# Substitution by substitution: a nanobody against a YbhB/YbcL family protein

The target was a YbhB/YbcL family Raf kinase inhibitor-like protein.

Target sequence: MPSQYTCDGENISPPLEISGAPEETESFALIVDDPDAPGGVWDHWLAWNIPEDTAVIEEGVAPPGKAGTNSFGKTSYGGPCPPSGTHRYFFKLYALDSKLDIHSESPKNVLEGAMKGHILEQAKLVGLYRRSN

Starting nanobody, numbered sequentially along the chain: DVQLVESGGGSVQAGGSLRLSCAASGRTDYTVLVAWFRQAPGKEREFVVAIRERDGRRSYADSVKGRFTISVDNAKDTVYLQMNSLKPEDTAVYYCAALADDSSNNRYRYYWGLGTQVTVSS

Backbone model:
């Protein structure tokens, strides 16, 4: 994972391309988390109600729709900053059969609860990052 | 931004107890996680325990569950690690670490203490 998307660089969100969504798709949700973080899974980026016609989320640009509160306590992208070793950063995209009616800035557990029974498909990308020091 | 100083290390026989302290100073209001790591000679630094500042959630490495307890004194900006039932395998340098905002928006960094030696004799 390039350092510009991490605490060792500009800490901006990477670009994402969305393709191949089912015809029934009403919205997308995005969850970016690190299962290798000390003390449990660390949430880096949460978004939902991304319009179904979205093809690209540009570098450094917030996804259209709603943003959730990550483990840093922010609603914006928080880049990788592993304390040691190489961590896996999972970019999980969900195609949903509805828009979600949950409070803006909701945490991951609320988002995941609202998605239950609405997921048509999901895709996953894994970014690896370790700090050079 | 954040300075961390560990204390309380020393030598103890197996089955004994030690209490480590981590005093934080500087820009402490933006800390989201405080953790203890340890590093034995010839091994990689390993996670011991963490506390999340937002909700107080505590997480322990399996090797220390039931023996180690993390606690916080916010009035003193100090985190404690109570280590009970110590084993020779617990011998390591123990590091306090804090994940905190460095005042650049969305730029969280780990800050580390210099470490304190814990030696457990069989």
């Amino acid at each position: 994972m390039p350092s510009q998307y991490t605490c060792d660089g500009e800490n901006i969100s990477p670009p994402l391309e969305i393709s191949g969504a089912p015809e029934e798709t009403e919205s997308f949700a995005l969850i970016v988390d690190d299962p290798d973080a000390p003390g449990g899974v660390w949430d880096h980026w949460l978004a939902w109600n991304i319009p179904e016609d979205t093809a690209v989320i540009e570098e450094g640009v917030a996804p259209p729709g709603k943003a959730g509160t990550n483990s840093f306590g922010k609603t914006s992208y928080g880049g990788p900053c592993p304390p040691s070793g190489t961590h896996r950063y999972f970019f999980k995209l969900y195609a949903l059969d509805s828009k979600l009616d949950i409070h803006s800035e909701s945490p991951k557990n609320v988002l995941e609860g609202a998605m239950k029974g609405h997921i048509l498909e999901q895709a996953k990308l894994v970014g690896l990052y370790r700090r050079s020091n | 931004d954040v300075q961390l100083v560990e204390s309380g290390g020393g030598s103890v026989q197996a089955g004994g107890s030690l209490r480590l302290s981590c005093a934080a100073s500087g820009r402490t209001d933006y800390t989201v996680l405080v953790a203890w790591f340890r590093q034995a000679p010839g091994k990689e630094r390993e996670f011991v325990v963490a506390i999340r500042e937002r909700d107080g959630r505590r997480s322990y490495a399996d090797s220390v569950k039931g023996r180690f307890t993390i606690s916080v004194d916010n009035a003193k900006d100090t985190v404690y690690l109570q280590m009970n039932s110590l084993k020779p395998e617990d011998t390591a340098v123990y590091y306090c670490a804090a994940l905190a905002d460095d005042s650049s928006n969305n730029r969280y960094r780990y800050y580390w203490g210099l470490g304190t030696q814990v030696t457990v004799s069989s």

Nothing was measured; all structures and effects on binding were computed predictions.

## Trial 1: L99I+Y108P

For L99I+Y108P, the prediction was greatly reduced binding. In the binder's CDR3, L99 had rested against target W42, while Y108 had contacted target F72 and K74 and hydrogen-bonded to the F72 backbone. The variant could not be placed reliably. Proline removes the aromatic ring and constrains the loop, a plausible cost, though neither substitution was isolated.

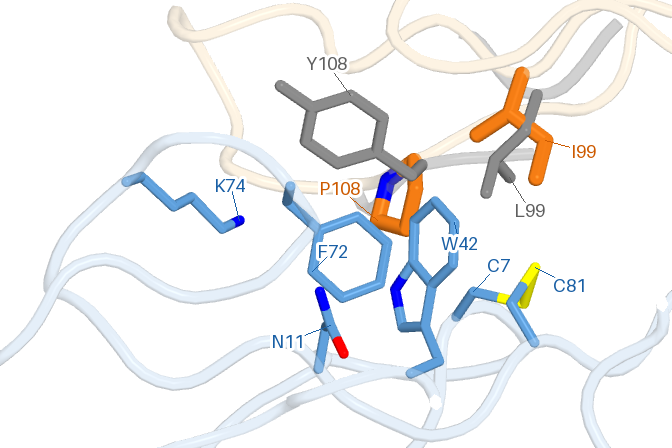
L99I+Y108P near target W42, F72 and K74, with old side chains gray, new ones orange and target residues blue. The close-ups each come from a single predicted structure, whose polar contacts are dashed; a bond that most other predictions lack is treated as absent in the text.

## Trial 2: V32L+R107K

Carrying V32L+R107K, the binder was predicted to bind much like the starting design, which was retained. In CDR1, leucine touched target W42 and F72 as valine had. In CDR3, lysine kept arginine's hydrogen bond to the target G9 backbone and added contact with N11. Both conservative changes seemed to fill the existing roles.

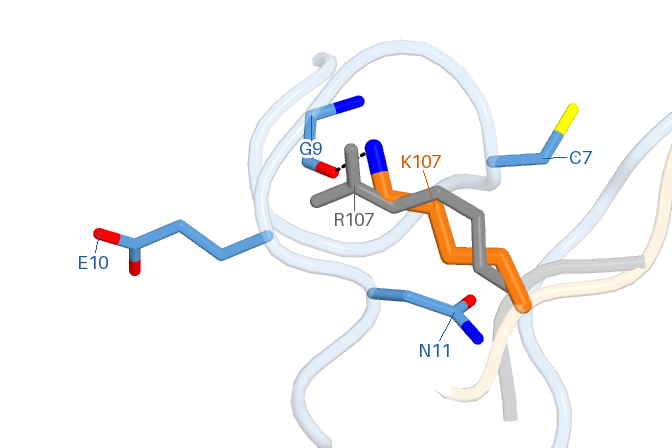
R107K beside target G9 and N11.

## Trial 3: R109F

R109F made predicted binding weaker. Binder R109, in CDR3, had sat close to target R131, so removing its positive charge should have eased repulsion. Yet no dependable bound arrangement emerged, suggesting that an uncharged side chain was not enough in itself.

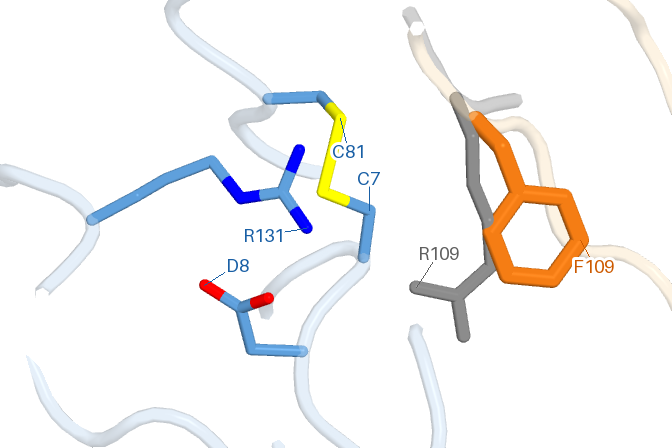
R109F near target C7 and R131.

## Trial 4: R52Y

Against the best design so far, R52Y ranked lower for predicted binding. In CDR2, arginine had hydrogen-bonded to the target V41 backbone and leaned on W42. Tyrosine kept only the W42 contact, and its rigid ring may have suited this spot less well.

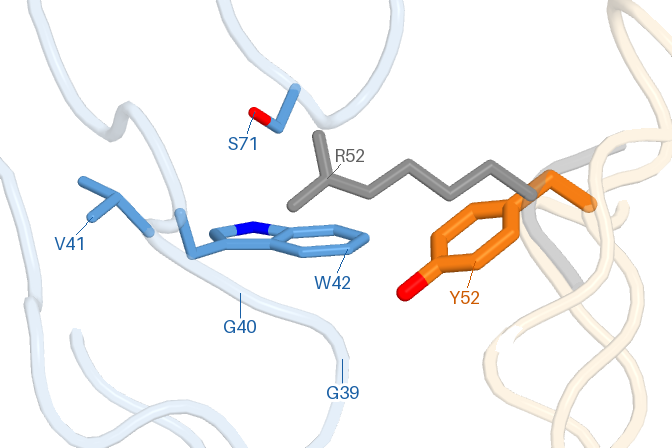
R52Y beside target V41 and W42.

## Trial 5: R107S+R109Y

The R107S+R109Y pair was roughly neutral for predicted affinity and was not kept. Serine traded the bond to the target G9 backbone for one to N11. Tyrosine removed the repulsion with target R131 and lay against C7, bonding to its backbone. New hydrogen bonds did not guarantee a net gain.

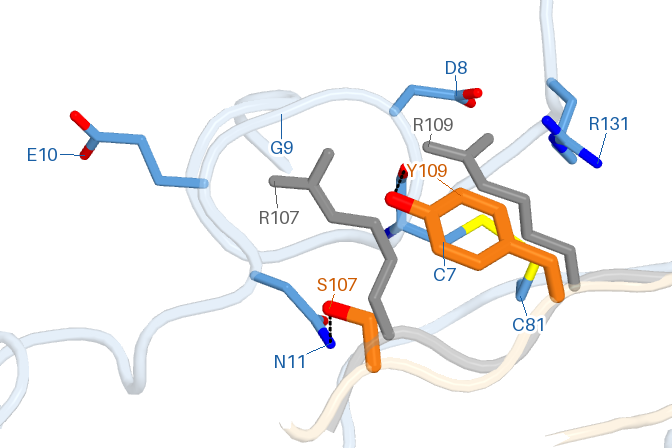
R107S+R109Y among target C7, G9, N11 and R131.

## Trial 6: S59L+R109I

In mutant S59L+R109I, predicted binding was sharply diminished. The binder's small S59, in CDR2, had nestled against target G39 and hydrogen-bonded to its backbone, which a leucine side chain cannot do. With two changes and no trustworthy placement, the cause remained unresolved.

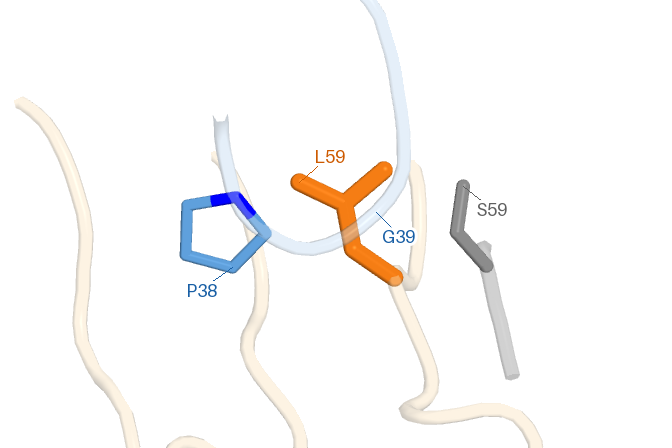
S59L beside target P38 and G39.

## Trial 7: R107K+Y110W

For R107K+Y110W, the prediction was enhanced binding, and this became the best design so far. Binder Y110, in CDR3, had touched target P83. Tryptophan also reached P38 and C81 and hydrogen-bonded to the C81 backbone. Binder K107 kept the bond to target G9 and touched E10, while the repulsion between binder R109 and target R131 disappeared.

Broad aromatic rings pair well with prolines, and R107K had appeared in a neutral pair in trial 2. Tryptophan was thus the likelier contributor, although it was not introduced alone.

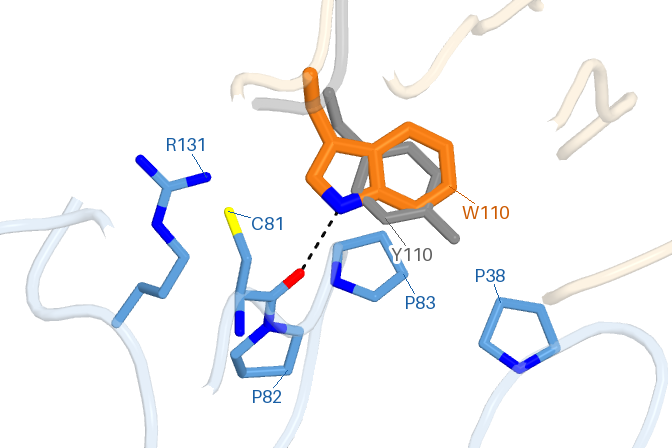
Y110W among target P38, C81 and P83.

## Trial 8: R52F+Y108W

Carrying R52F+Y108W, the binder was predicted to bind far worse than the best design so far. Phenylalanine still touched target W42 but lost the bonds arginine now made to the G40 and V41 backbones. Tryptophan retained contact with target F72 and K74. Binder F37 and R54 lost their contacts with target P38 and G73, respectively, so the new rings may have shifted the interface.

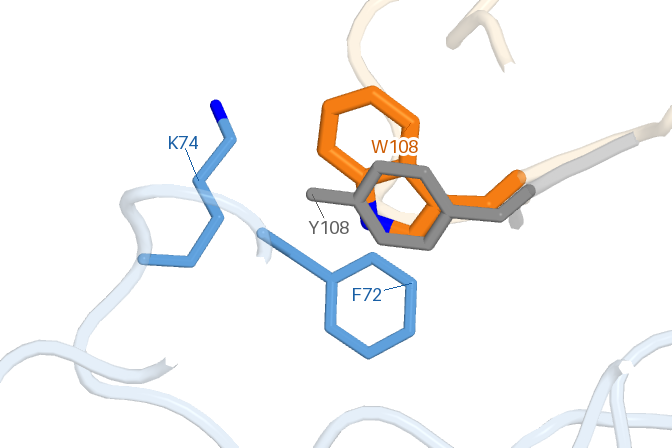
Y108W beside target F72 and K74.

## Trial 9: Y108R

Y108R made predicted binding much weaker. Tyrosine had lain against target F72 and K74, whereas the arginine variant had no reliable placement. Losing the ring and bringing a positive charge toward K74 were both plausible penalties.

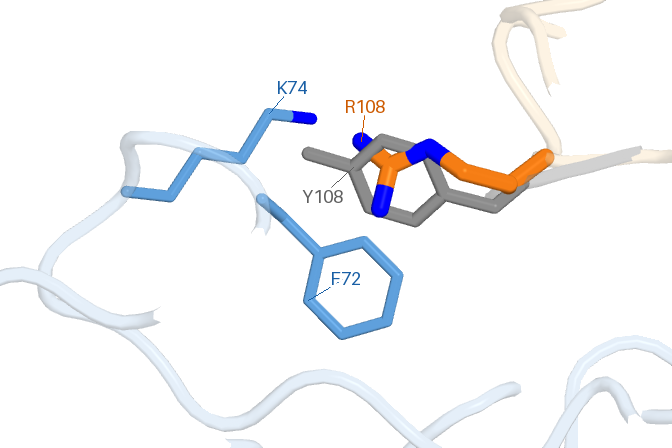
Y108R beside target F72 and K74.

## Trial 10: K107A

Compared with the best design so far, K107A ranked about equally for predicted binding. Alanine gave up the bond to target G9 and contact with E10, touching C7 and N11 instead. A long, positive side chain seemed dispensable here, though lysine was carried forward.

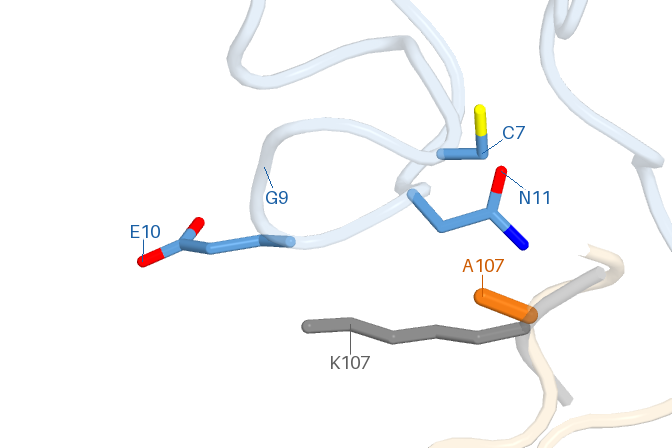
K107A among target C7, G9, E10 and N11.

## Trial 11: R57L+Y108F

The R57L+Y108F pair left predicted affinity about the same and was not adopted. Neither residue at CDR2 position 57 made lasting target contact. Phenylalanine preserved the packing against target F72 and K74, suggesting that tyrosine's hydroxyl was unnecessary. Binder R52 lost its bond to target V41 without an evident net cost.

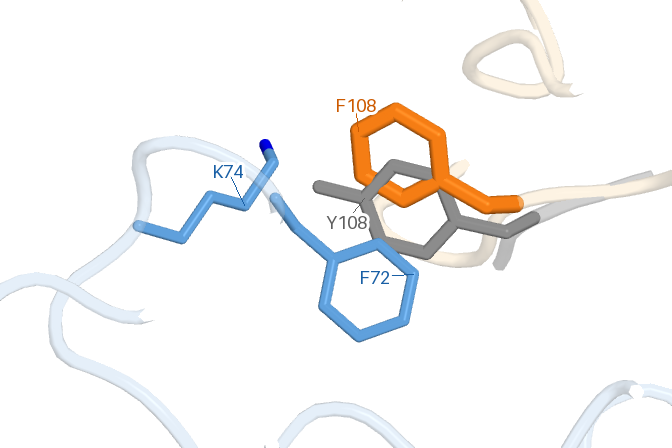
Y108F beside target F72 and K74.

## Trial 12: Y108L

In mutant Y108L, predicted binding was greatly diminished. Leucine reached target F72 but no longer K74, and binder W110 lost contact with target P38. Greasiness alone seemed insufficient: the site apparently needed a flat ring with the reach of tyrosine or phenylalanine.

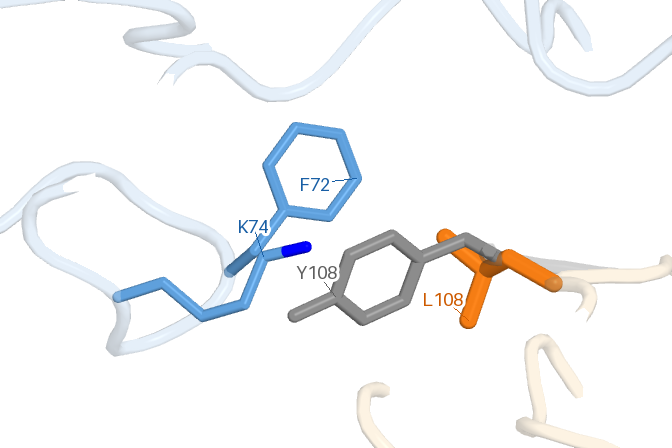
Y108L beside target F72 and K74.

## Trial 13: V32M+R57L

For V32M+R57L, the prediction was essentially unchanged binding, and the pair was set aside. Methionine contacted target W42 and F72 as valine had, while leucine only grazed target G39. Binder Y108 exchanged its contact with target K74 for interactions with C7, N11 and G79, perhaps balancing the loss.

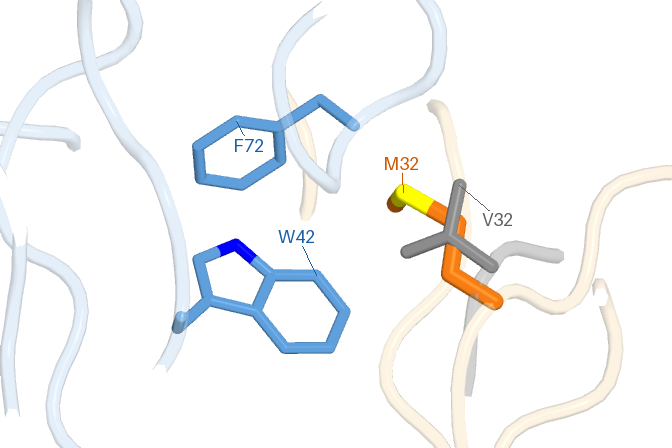
V32M beside target W42 and F72.

## Trial 14: W110M

Carrying W110M, the binder was predicted to bind far worse than the best design so far. Tryptophan had spanned target P38, C81 and P83; with methionine, the bound arrangement became uncertain. This single change supported the importance of the indole, whose broad face and hydrogen-bond donor methionine lacks.

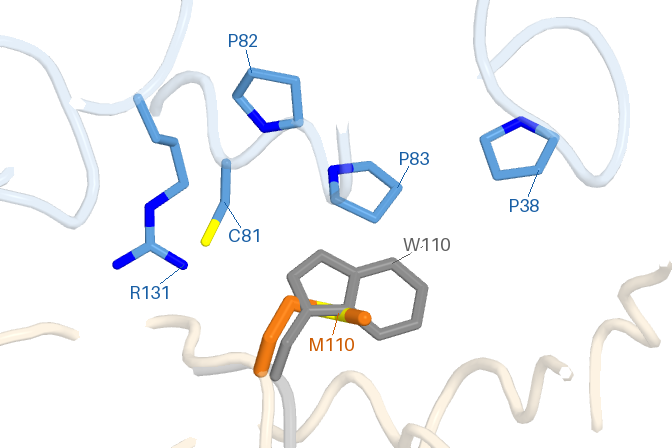
W110M among target P38, C81 and P83.

## Trial 15: R52N+Y108F

R52N+Y108F made predicted binding stronger, and both substitutions were carried forward. Asparagine gave up the bonds to target G40 and V41 and only brushed W42, while phenylalanine stayed against target F72 and K74. Binder K107 gained packing and a hydrogen bond with target C7.

A smaller residue at binder position 52 may have let CDR3 settle differently. Y108F had been part of a neutral pair in trial 11, which hinted at a role for R52N without isolating it.

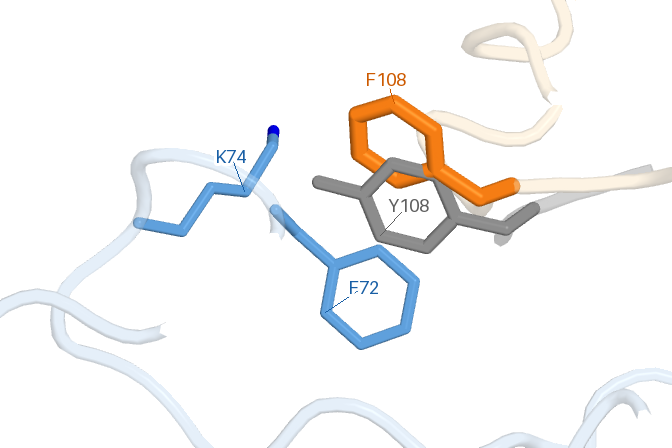
Y108F beside target F72 and K74.

## Trial 16: V32L

Set against the best design so far, V32L ranked lower for predicted binding. Valine here touched target W42, and leucine added F72, but binder R54 and K107 lost packing against target G73 and C7, respectively. Larger residues had been tolerated in trials 2 and 13, so any cost of bulk probably depended on the surrounding sequence.

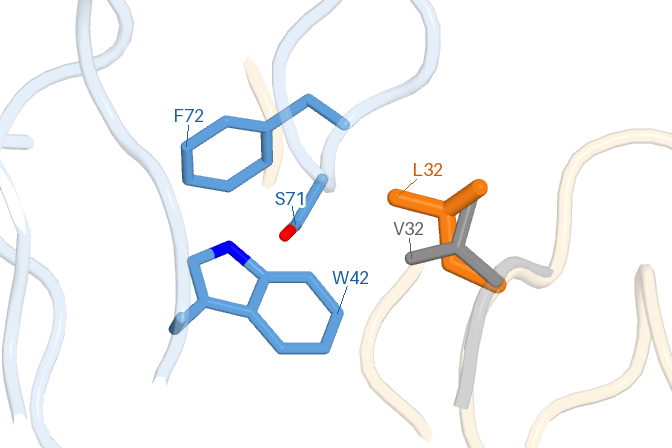
V32L beside target W42 and F72.

## Trial 17: R109D

The R109D substitution enhanced predicted affinity and joined the best design so far. Arginine had only skimmed target C81, whereas aspartate formed a salt bridge with target R131. Binder L99 also gained contact with target F72. Complementing the target's positive charge probably supplied what the earlier uncharged replacements could not.

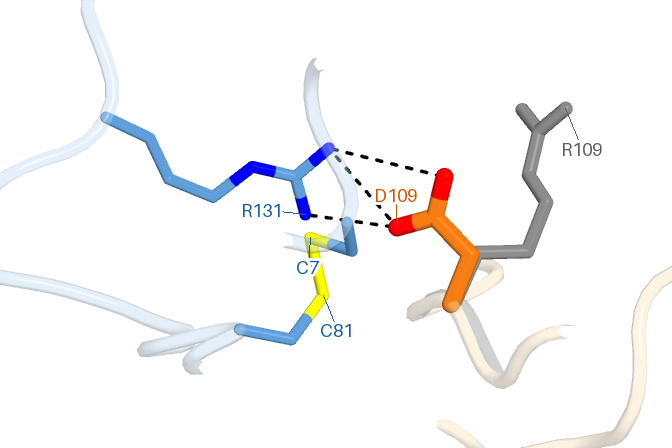
R109D near target C81 and R131.

## Trial 18: K107W+D109Q

In mutant K107W+D109Q, predicted binding was diminished. Tryptophan spread across target N11, F72, K74, Y77 and G78 but lost lysine's bonds to the C7 and G9 backbones. Glutamine replaced the salt bridge with hydrogen bonds to target R131 and C7. Binder V32 and L99 both lost contact with target F72. Crowding by tryptophan, the missing charge, or both could have been responsible.

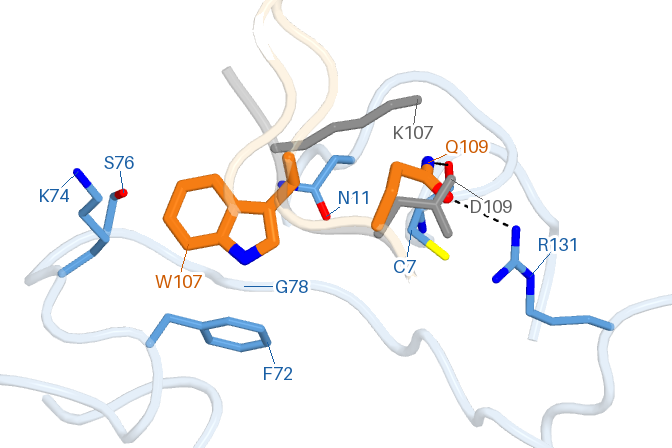
K107W+D109Q among target C7, N11, F72 and R131.

## The final design

The best design overall came from trial 17 and carried R52N+R107K+Y108F+R109D+Y110W. Its predicted binding was far better than the starting design's, and its interface was modelled with confidence.

Final sequence: DVQLVESGGGSVQAGGSLRLSCAASGRTDYTVLVAWFRQAPGKEREFVVAINERDGRRSYADSVKGRFTISVDNAKDTVYLQMNSLKPEDTAVYYCAALADDSSNNKFDWYWGLGTQVTVSS

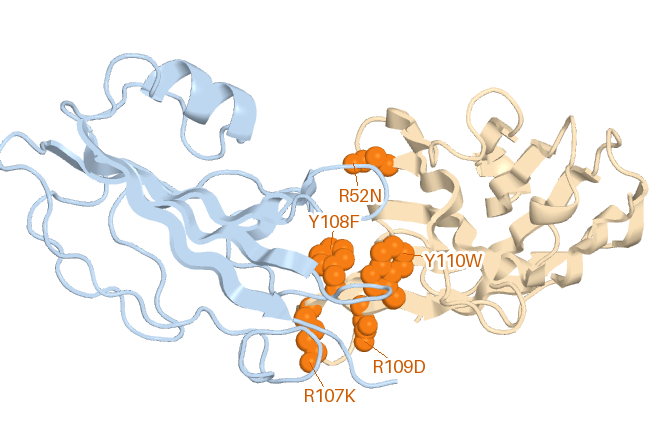
The whole final complex, with the target pale blue, the binder pale orange and side chains that differ from the start as orange spheres.

## What this target wants from a binder

The predictions favored a precise run of CDR3 side chains: phenylalanine or tyrosine at 108 against target F72 and K74, aspartate at 109 opposite target R131, and tryptophan at 110 across target P38, C81 and P83. Binder position 107 was more forgiving: lysine bonded to the target backbone, but alanine was tolerated when tried.

Around this core, binder V32, L33 and L99 covered target W42, while framework F37, F47 and W112 met the target's P38 and P83 patch. Binder S59 offered a small hydrogen-bonding side chain to target G39. The favored design kept valine at 32 and had a compact, polar asparagine at 52.

The predictions argued against arginine or leucine at binder position 108, methionine at 110, phenylalanine at 109 and tyrosine at 52. Proline or tryptophan at 108, tryptophan at 107, phenylalanine at 52 and leucine at 59 were also suspect, though tested only in pairs. Matching shape and charge appeared to matter more than adding contacts.